The binder covers a mostly β-strand surface of thiamine diphosphokinase from Alphaproteobacteria, where a patch of nonpolar side chains lies among acidic and other polar ones. It is a 63-residue minibinder that meets this surface with two helices.

Target sequence: MKFIIIANSLTISKEEIKDIAGEAKIIALDGIANHLLNINIIPHAVVGDFDSIFAETIVNLKKLDVILYRINDQNSTDLDKGICFCKQNGATEIIIINAFGGTRLDHSLMNYRTLKRHYSKQCRIKIKEQQSYLELFTNSTLIISGIPKSNLALLAAPLAATTSQGLEYDMDNHILEFGLSESTSNSLKAEQATIEIAGSAYLIHELNCQVQPI

Starting binder: SLALLRDYLELTGEVKKRIKDPALRREAREFFADLAERAFESGEISADEAFKRVRDFYERRVR

Backbone model:
Amino acid sequence: MKFIIIANSLTISKEEIKDIAGEAKIIALDGIANHLLNINIIPHAVVGDFDSIFAETIVNLKKLDVILYRINDQNSTDLDKGICFCKQNGATEIIIINAFGGTRLDHSLMNYRTLKRHYSKQCRIKIKEQQSYLELFTNSTLIISGIPKSNLALLAAPLAATTSQGLEYDMDNHILEFGLSESTSNSLKAEQATIEIAGSAYLIHELNCQVQPI
Amino acid sequence: SLALLRDYLELTGEVKKRIKDPALRREAREFFADLAERAFESGEISADEAFKRVRDFYERRVR
Repeated sequence: MKFIIIANSLTISKEEIKDIAGEAKIIALDGIANHLLNINIIPHAVVGDFDSIFAETIVNLKKLDVILYRINDQNSTDLDKGICFCKQNGATEIIIINAFGGTRLDHSLMNYRTLKRHYSKQCRIKIKEQQSYLELFTNSTLIISGIPKSNLALLAAPLAATTSQGLEYDMDNHILEFGLSESTSNSLKAEQATIEIAGSAYLIHELNCQVQPI
Repeated sequence: SLALLRDYLELTGEVKKRIKDPALRREAREFFADLAERAFESGEISADEAFKRVRDFYERRVR
């Protein structure tokens, strides 16, 4: 089951949501629900501690039979709460949008760490920003397909040994370590590559690339 | 520590390079990943125990 989590960062257009939503269930984090109702997007659920939702929005959400899932846990972010809600409701794929670019840099950086915190083989979690997907993988072998020269990067989280075939700059048990070595500005050499990751790394790739764990 | 995990990934990488049989190489990859999770994430086993089991695998199955 596919879910879309819309974070409470900047305003997001109706078109941006429709381009990725398809048949997915939409989960609004806290106060983004105010904006979604203003642009006539009705979420399946609203999740968070509800410190930024207007009283009028709550009334309207109840009239629309939207699930209101309030959690006052001070030790987790609204994104953590949203991911947990999706998993409890049978998610096998979660796409997070509108997660970066708000007024608080620490919130944006926490979203980066969240992918590692919630990693599992049973539920794929991706962050979409601009023209890229960001996904974390641990101890995985990946087939990546796309248009030749499509860009990709691997960032340690915090340490990985990587082995690849079919990238512009292939690696042979090359150690990626947070703050010391990364694989940025890499690309597909042809239509397909394989990447073996021992340890943990973030993969960043263009939207049109398809990533298949094997 | 990260230094121990780095050494572990270097060791397991070298062992995997010495495996020519694709089926055994896949088995090794899965075994080494399980050991890494148990030693460096959960702490169920020590790092020394993980290194020992990798070396034992090499001697018994790869050599």

Every structure and every effect on binding described here is computed, not measured.

At the start, binder L5 rests on target L159, while L9 covers target L159, A160, A161 and A198. Binder R6, K16, K17 and R29 form salt bridges with target E177, E196, D172 and E196, respectively. Throughout, residues numbered above 63 are the target's, and the rest are the binder's. Each candidate is made from the incumbent, the best design so far.

## Candidate 1

Q: How does L9->S/G13->N/K16->R/R29->N compare with the starting design?

A: It ranks far lower and is dropped. No reliable placement on the target emerges, so any explanation is inference. Serine would leave much of the nonpolar patch under L9 uncovered, and asparagine cannot replace the salt bridge between R29 and target E196.

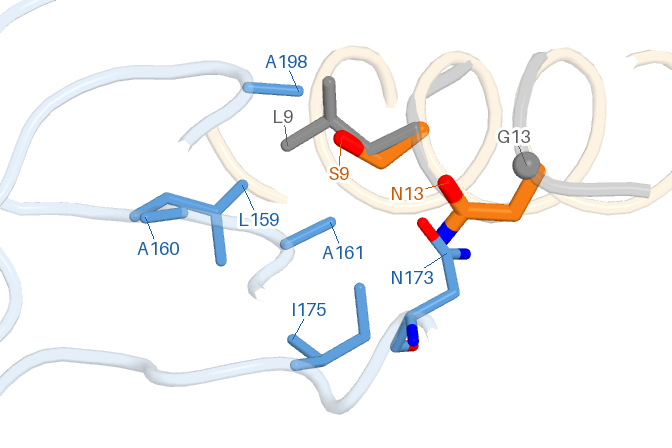
L9->S/G13->N is overlaid on the earlier pose near target L159, A161 and N173, with old side chains gray, new ones orange and target residues blue. Here and below, any dashes link polar atoms that lie close in one sampled model; the text goes by what most predictions agree on, which may be fewer bonds.

## Candidate 2

Q: What does L5->G/L9->I/E10->F do?

A: Predicted affinity falls, so the starting design stays. Glycine nearly gives up target L159, and isoleucine trades A198 for I175. F10 lies against target N173 and I175, but this apparently does not offset the thinner cover over the nonpolar patch.

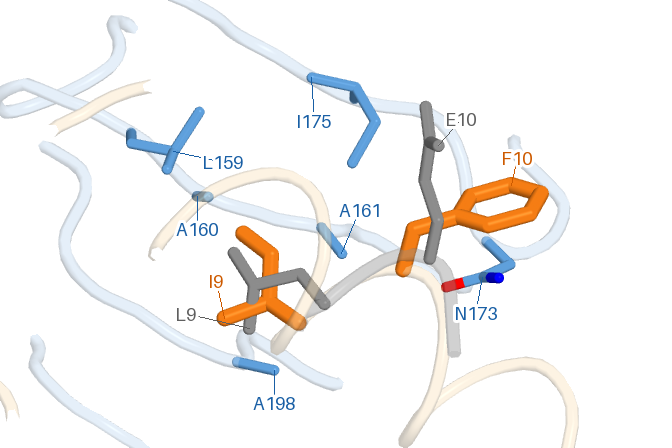
L9->I/E10->F is shown with target L159, N173, I175 and A198.

## Candidate 3

Q: Where does L9->Y/K16->L/R25->Y rank?

A: It ranks higher and becomes the incumbent. Y9 keeps most of leucine's packing and adds a hydrogen bond to the backbone of target G199. Y25 packs against and hydrogen-bonds to target E196, which loses its salt bridge to position 16. R29 also gains hydrogen bonds to target S140 and T141. Tyrosine's ring and hydroxyl plausibly suit this mixed surface, though no single change can take the credit.

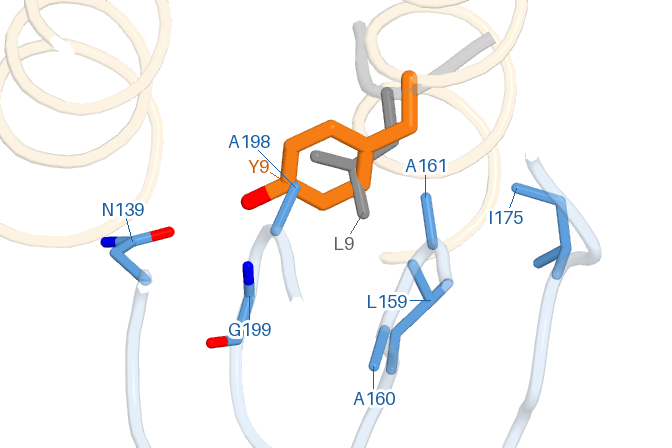
L9->Y is shown among target L159, A161, A198 and G199.

## Candidate 4

Q: What follows from Y25->R/A33->S/E41->G?

A: Predicted binding is reduced, and candidate 3 stays. R25 exchanges tyrosine's packing and hydrogen bond for a salt bridge with target E196, while R29 loses its bond to the S140 backbone. S33 still meets target N139. Position 41 makes no lasting contact, but glycine there could loosen the second helix.

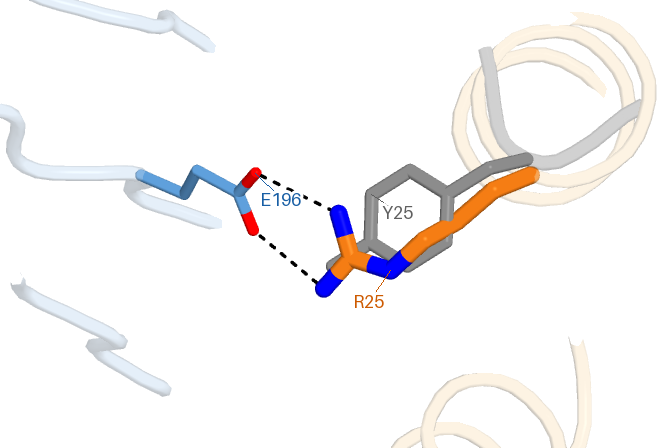
Y25->R is shown beside target E196.

## Candidate 5

Q: How does the binder fare with L5->K/R6->V?

A: It is predicted to bind worse, so neither change is kept. K5 still touches target L159, and V6 meets L159 and I175, while L2 leaves P158. The contacts explain little, though a charge beside L159 or valine's low helix propensity may contribute.

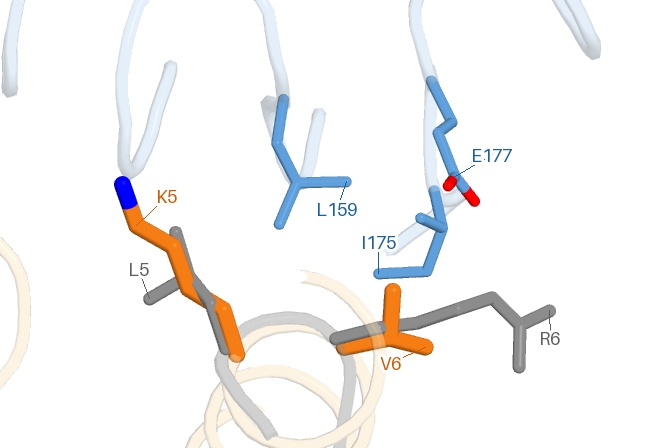
L5->K/R6->V appears with target L159, I175 and E177.

## Candidate 6

Q: What is the effect of Y9->H/G13->V/K17->M?

A: Predicted affinity falls sharply, and the incumbent stands. With no trustworthy pose, only the old contacts offer clues. Histidine probably cannot reach target G199, valine may crowd N173, and methionine has no charge to pair with D172.

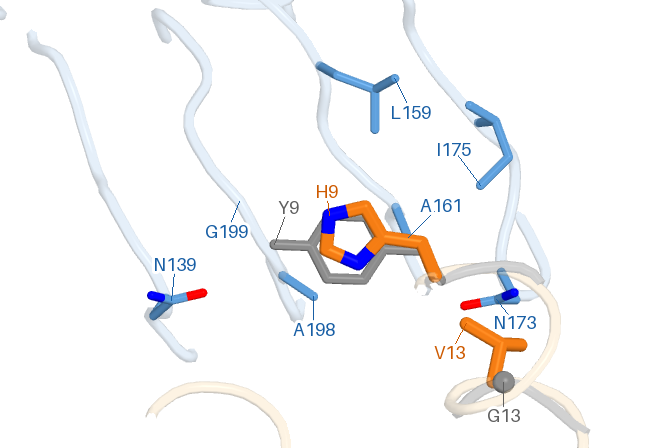
Y9->H/G13->V is overlaid on the earlier pose near target L159, N173 and G199.

## Candidate 7

Q: How does L5->D/R6->A/Y9->V/Y25->F rank?

A: Far lower than the incumbent, which stays. The binding position is uncertain, but aspartate would put a charge against target L159, alanine and valine would shrink the packing surface, and phenylalanine lacks the hydroxyl that bonds to E196.

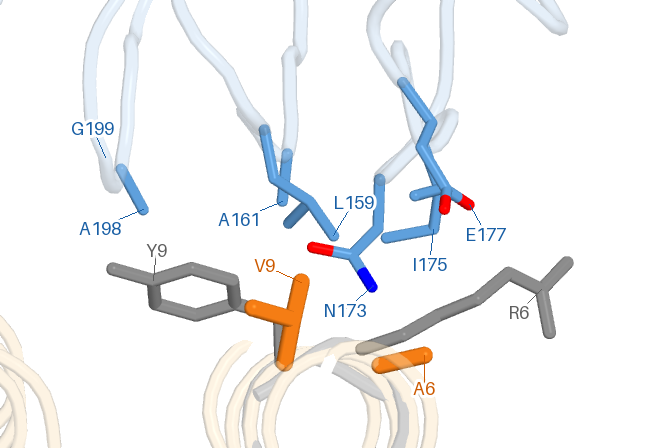
R6->A/Y9->V is superimposed on the earlier pose by target L159, I175 and G199.

## Candidate 8

Q: What happens with R6->L/K17->N?

A: Predicted binding is greatly reduced, and the pair is discarded. The binder has no dependable placement. Both changes remove positive charge, near target E177 and D172 respectively, which suggests that attraction to these acids helps position the first helix.

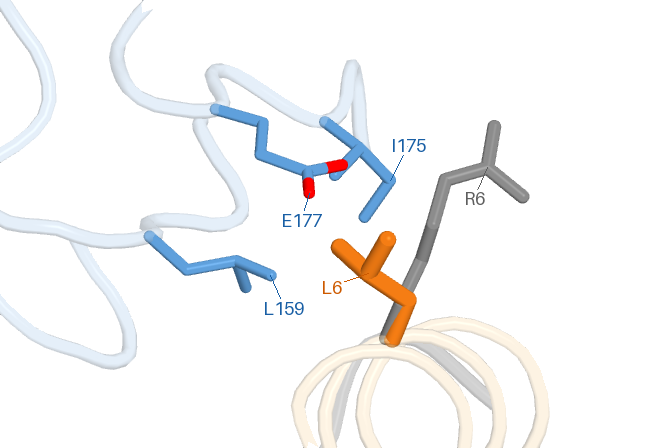
R6->L is overlaid on the earlier pose beside target L159, I175 and E177.

## Candidate 9

Q: What does Y9->L/A36->S/E41->D do to the prediction?

A: Predicted binding is essentially unchanged, and candidate 3 remains. Leucine loses the bond to target G199 but still covers the nonpolar patch. S36 and D41 make no stable contact, while E10 gains target I175 and E37 bonds to N139. Either leucine serves about as well as tyrosine, or these gains compensate.

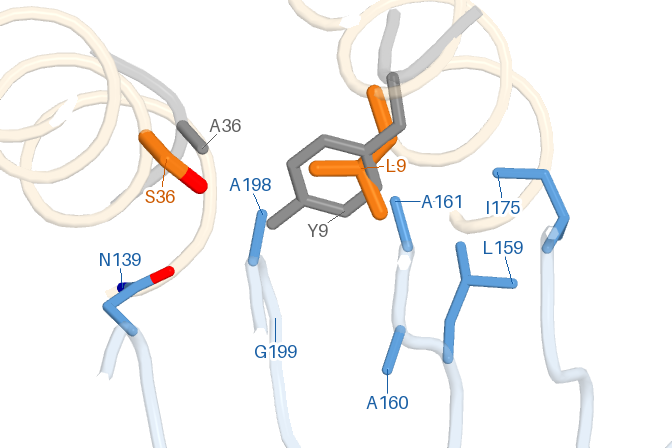
Y9->L/A36->S is shown with target N139, L159, A198 and G199.

## Candidate 10

Q: How does Y9->W/K17->Y fare?

A: This candidate is predicted to bind much worse and is set aside. No clear binding arrangement is found. Tryptophan may be too bulky for the site between target L159 and A198, but losing the charge that pairs with D172 could matter as much.

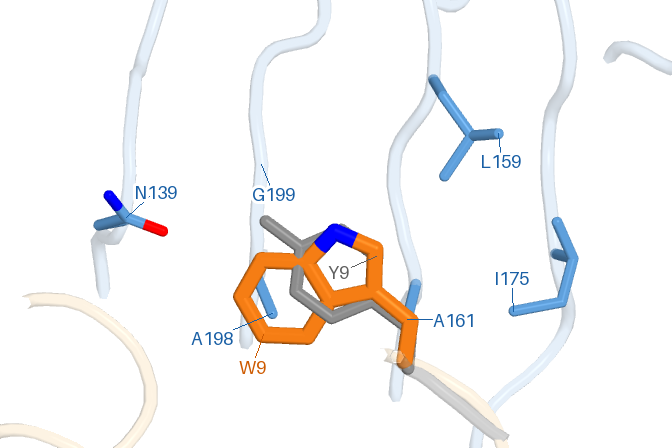
Y9->W is superimposed on the earlier pose among target L159, A161 and A198.

## Candidate 11

Q: Where does L5->S/R6->Y/G13->A/Y25->P land?

A: It ranks far lower, leaving the incumbent in place. Its pose is unresolved, and several causes are plausible. Serine offers target L159 little nonpolar surface, tyrosine removes a charge near E177, alanine adds bulk near N173, and proline can disrupt the second helix.

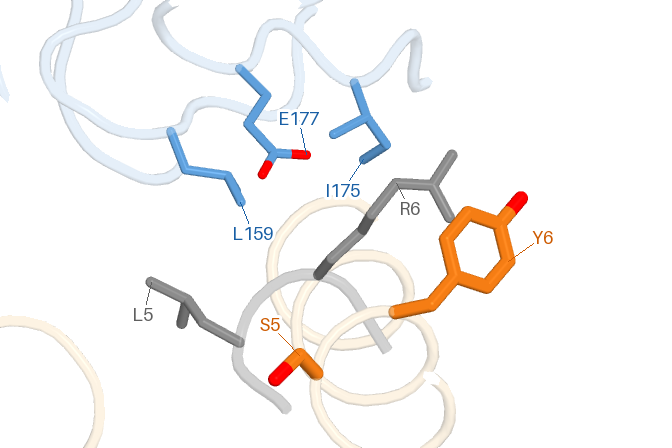
L5->S/R6->Y is overlaid on the earlier pose near target L159, I175 and E177.

## Candidate 12

Q: What comes of L16->K/K17->R/Y25->R/R29->F?

A: Predicted affinity rises, and all four changes carry forward. F29 spreads across target N139, S140, E196, I197 and A198. K16 and R25 form salt bridges with E196, while R17 keeps the link to D172. Y25->R also occurs in the lower-ranking candidate 4, so context seems to matter: here K16 and R25 may take over the charge pairing, freeing position 29 for packing.

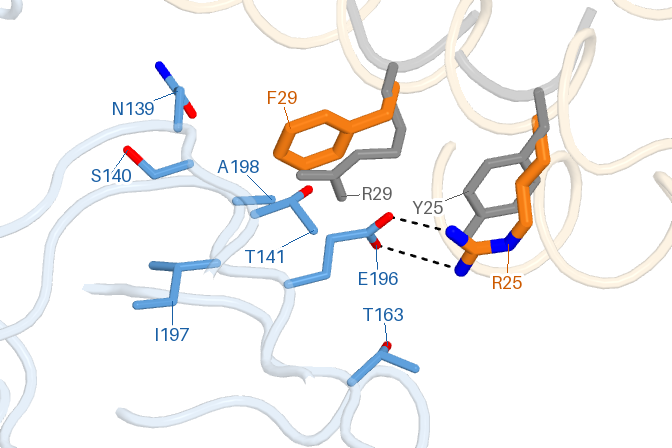
Y25->R/R29->F appears with target N139, S140, E196, I197 and A198.

## Candidate 13

Q: How does L5->Y/R6->L/Y9->H compare with candidate 12?

A: It is predicted to bind far worse and is not kept. H9 loses target L159, A198 and G199, and L6 gives up the salt bridge to E177. Y5 adds packing on I175, and new hydrogen bonds form to N173, but these apparently cannot cover the losses.

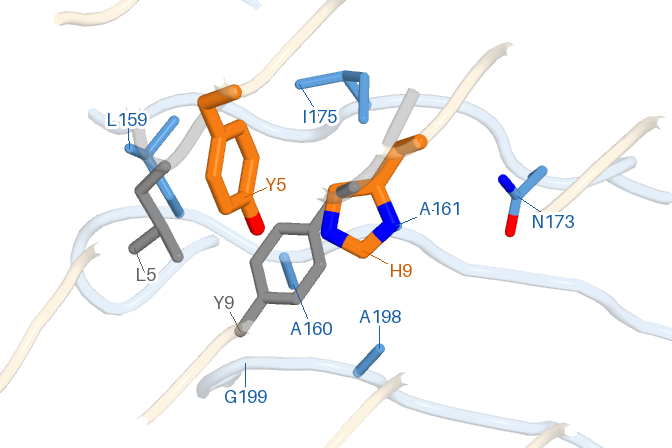
L5->Y/Y9->H is shown with target L159, A161, I175 and G199.

## Candidate 14

Q: What is predicted for L2->M/E10->F/R17->E/E37->H?

A: It ranks lower, so candidate 12 stays. E17 puts a negative charge beside target D172, probably turning attraction into repulsion. H37 loses the hydrogen bond to N139, and F10 only grazes N173. M2 settles against target P158 and L159, but L5 loses its own contact with L159.

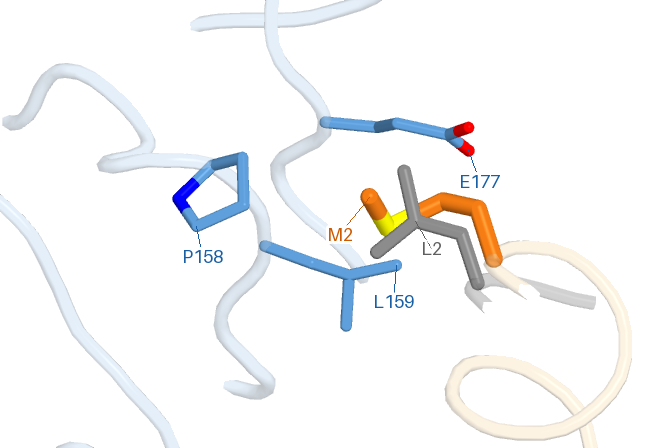
L2->M is shown near target P158, L159 and E177.

## Candidate 15

Q: What results from E14->K/A36->S?

A: Predicted binding is improved, making this the incumbent. The contacts do not explain why: K14 has no lasting partner, and S36 only brushes target N139. Extra positive charge might suit the acidic surroundings, but neither change is tested alone.

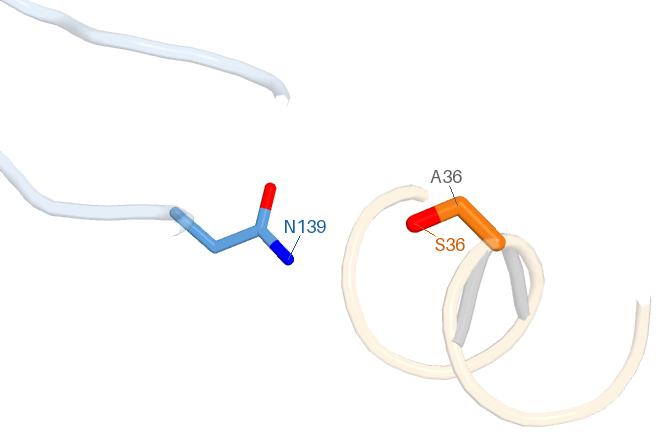
A36->S is shown beside target N139.

## Candidate 16

Q: How does K16->L/R17->K/R26->L/F29->R turn out?

A: Predicted affinity falls, and the changes are dropped. L16 loses the salt bridge to target E196, and L26 lets go of I214. R29 bonds to T141 and touches E196, but covers less than phenylalanine. K17 still pairs with D172, so the other losses, including L5 leaving L159, are likelier causes.

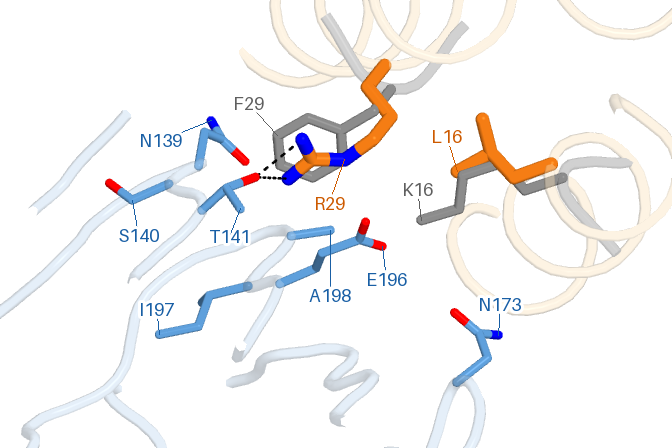
K16->L/F29->R appears with target N139, T141, E196 and A198.

## What the predictions favor

The best design is candidate 15, which ranks far higher than the start and has a confidently predicted interface. Its net changes are L9->Y/E14->K/K17->R/R29->F/A36->S.

Final binder: SLALLRDYYELTGKVKRRIKDPALRREAFEFFADLSERAFESGEISADEAFKRVRDFYERRVR

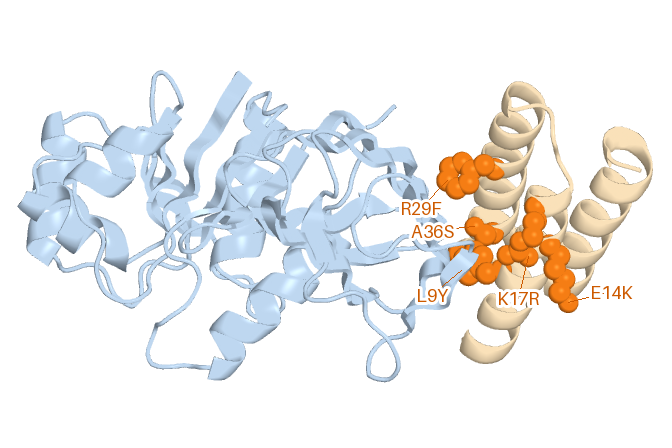
The final complex shows the target in pale blue and the binder in pale orange, with side chains that differ from the start as orange spheres.

Because changes always come in groups, these preferences are inferences. The predictions favor nonpolar cover from both helices: leucine at binder position 5 on target L159, tyrosine or leucine at 9 over L159, A161 and A198, and phenylalanine at 29 across N139, S140 and E196 to A198.

Around this core, they favor positive side chains facing the target's acids: R6 at E177, arginine or lysine at 17 beside D172, and K16 and R25 at E196. Binder R26 and E37 add hydrogen bonds to the I214 backbone and to N139.

They disfavor designs that replace L5 or G13, remove the positive charge at 6 or 17, or put a small or β-branched residue, histidine or tryptophan at 9.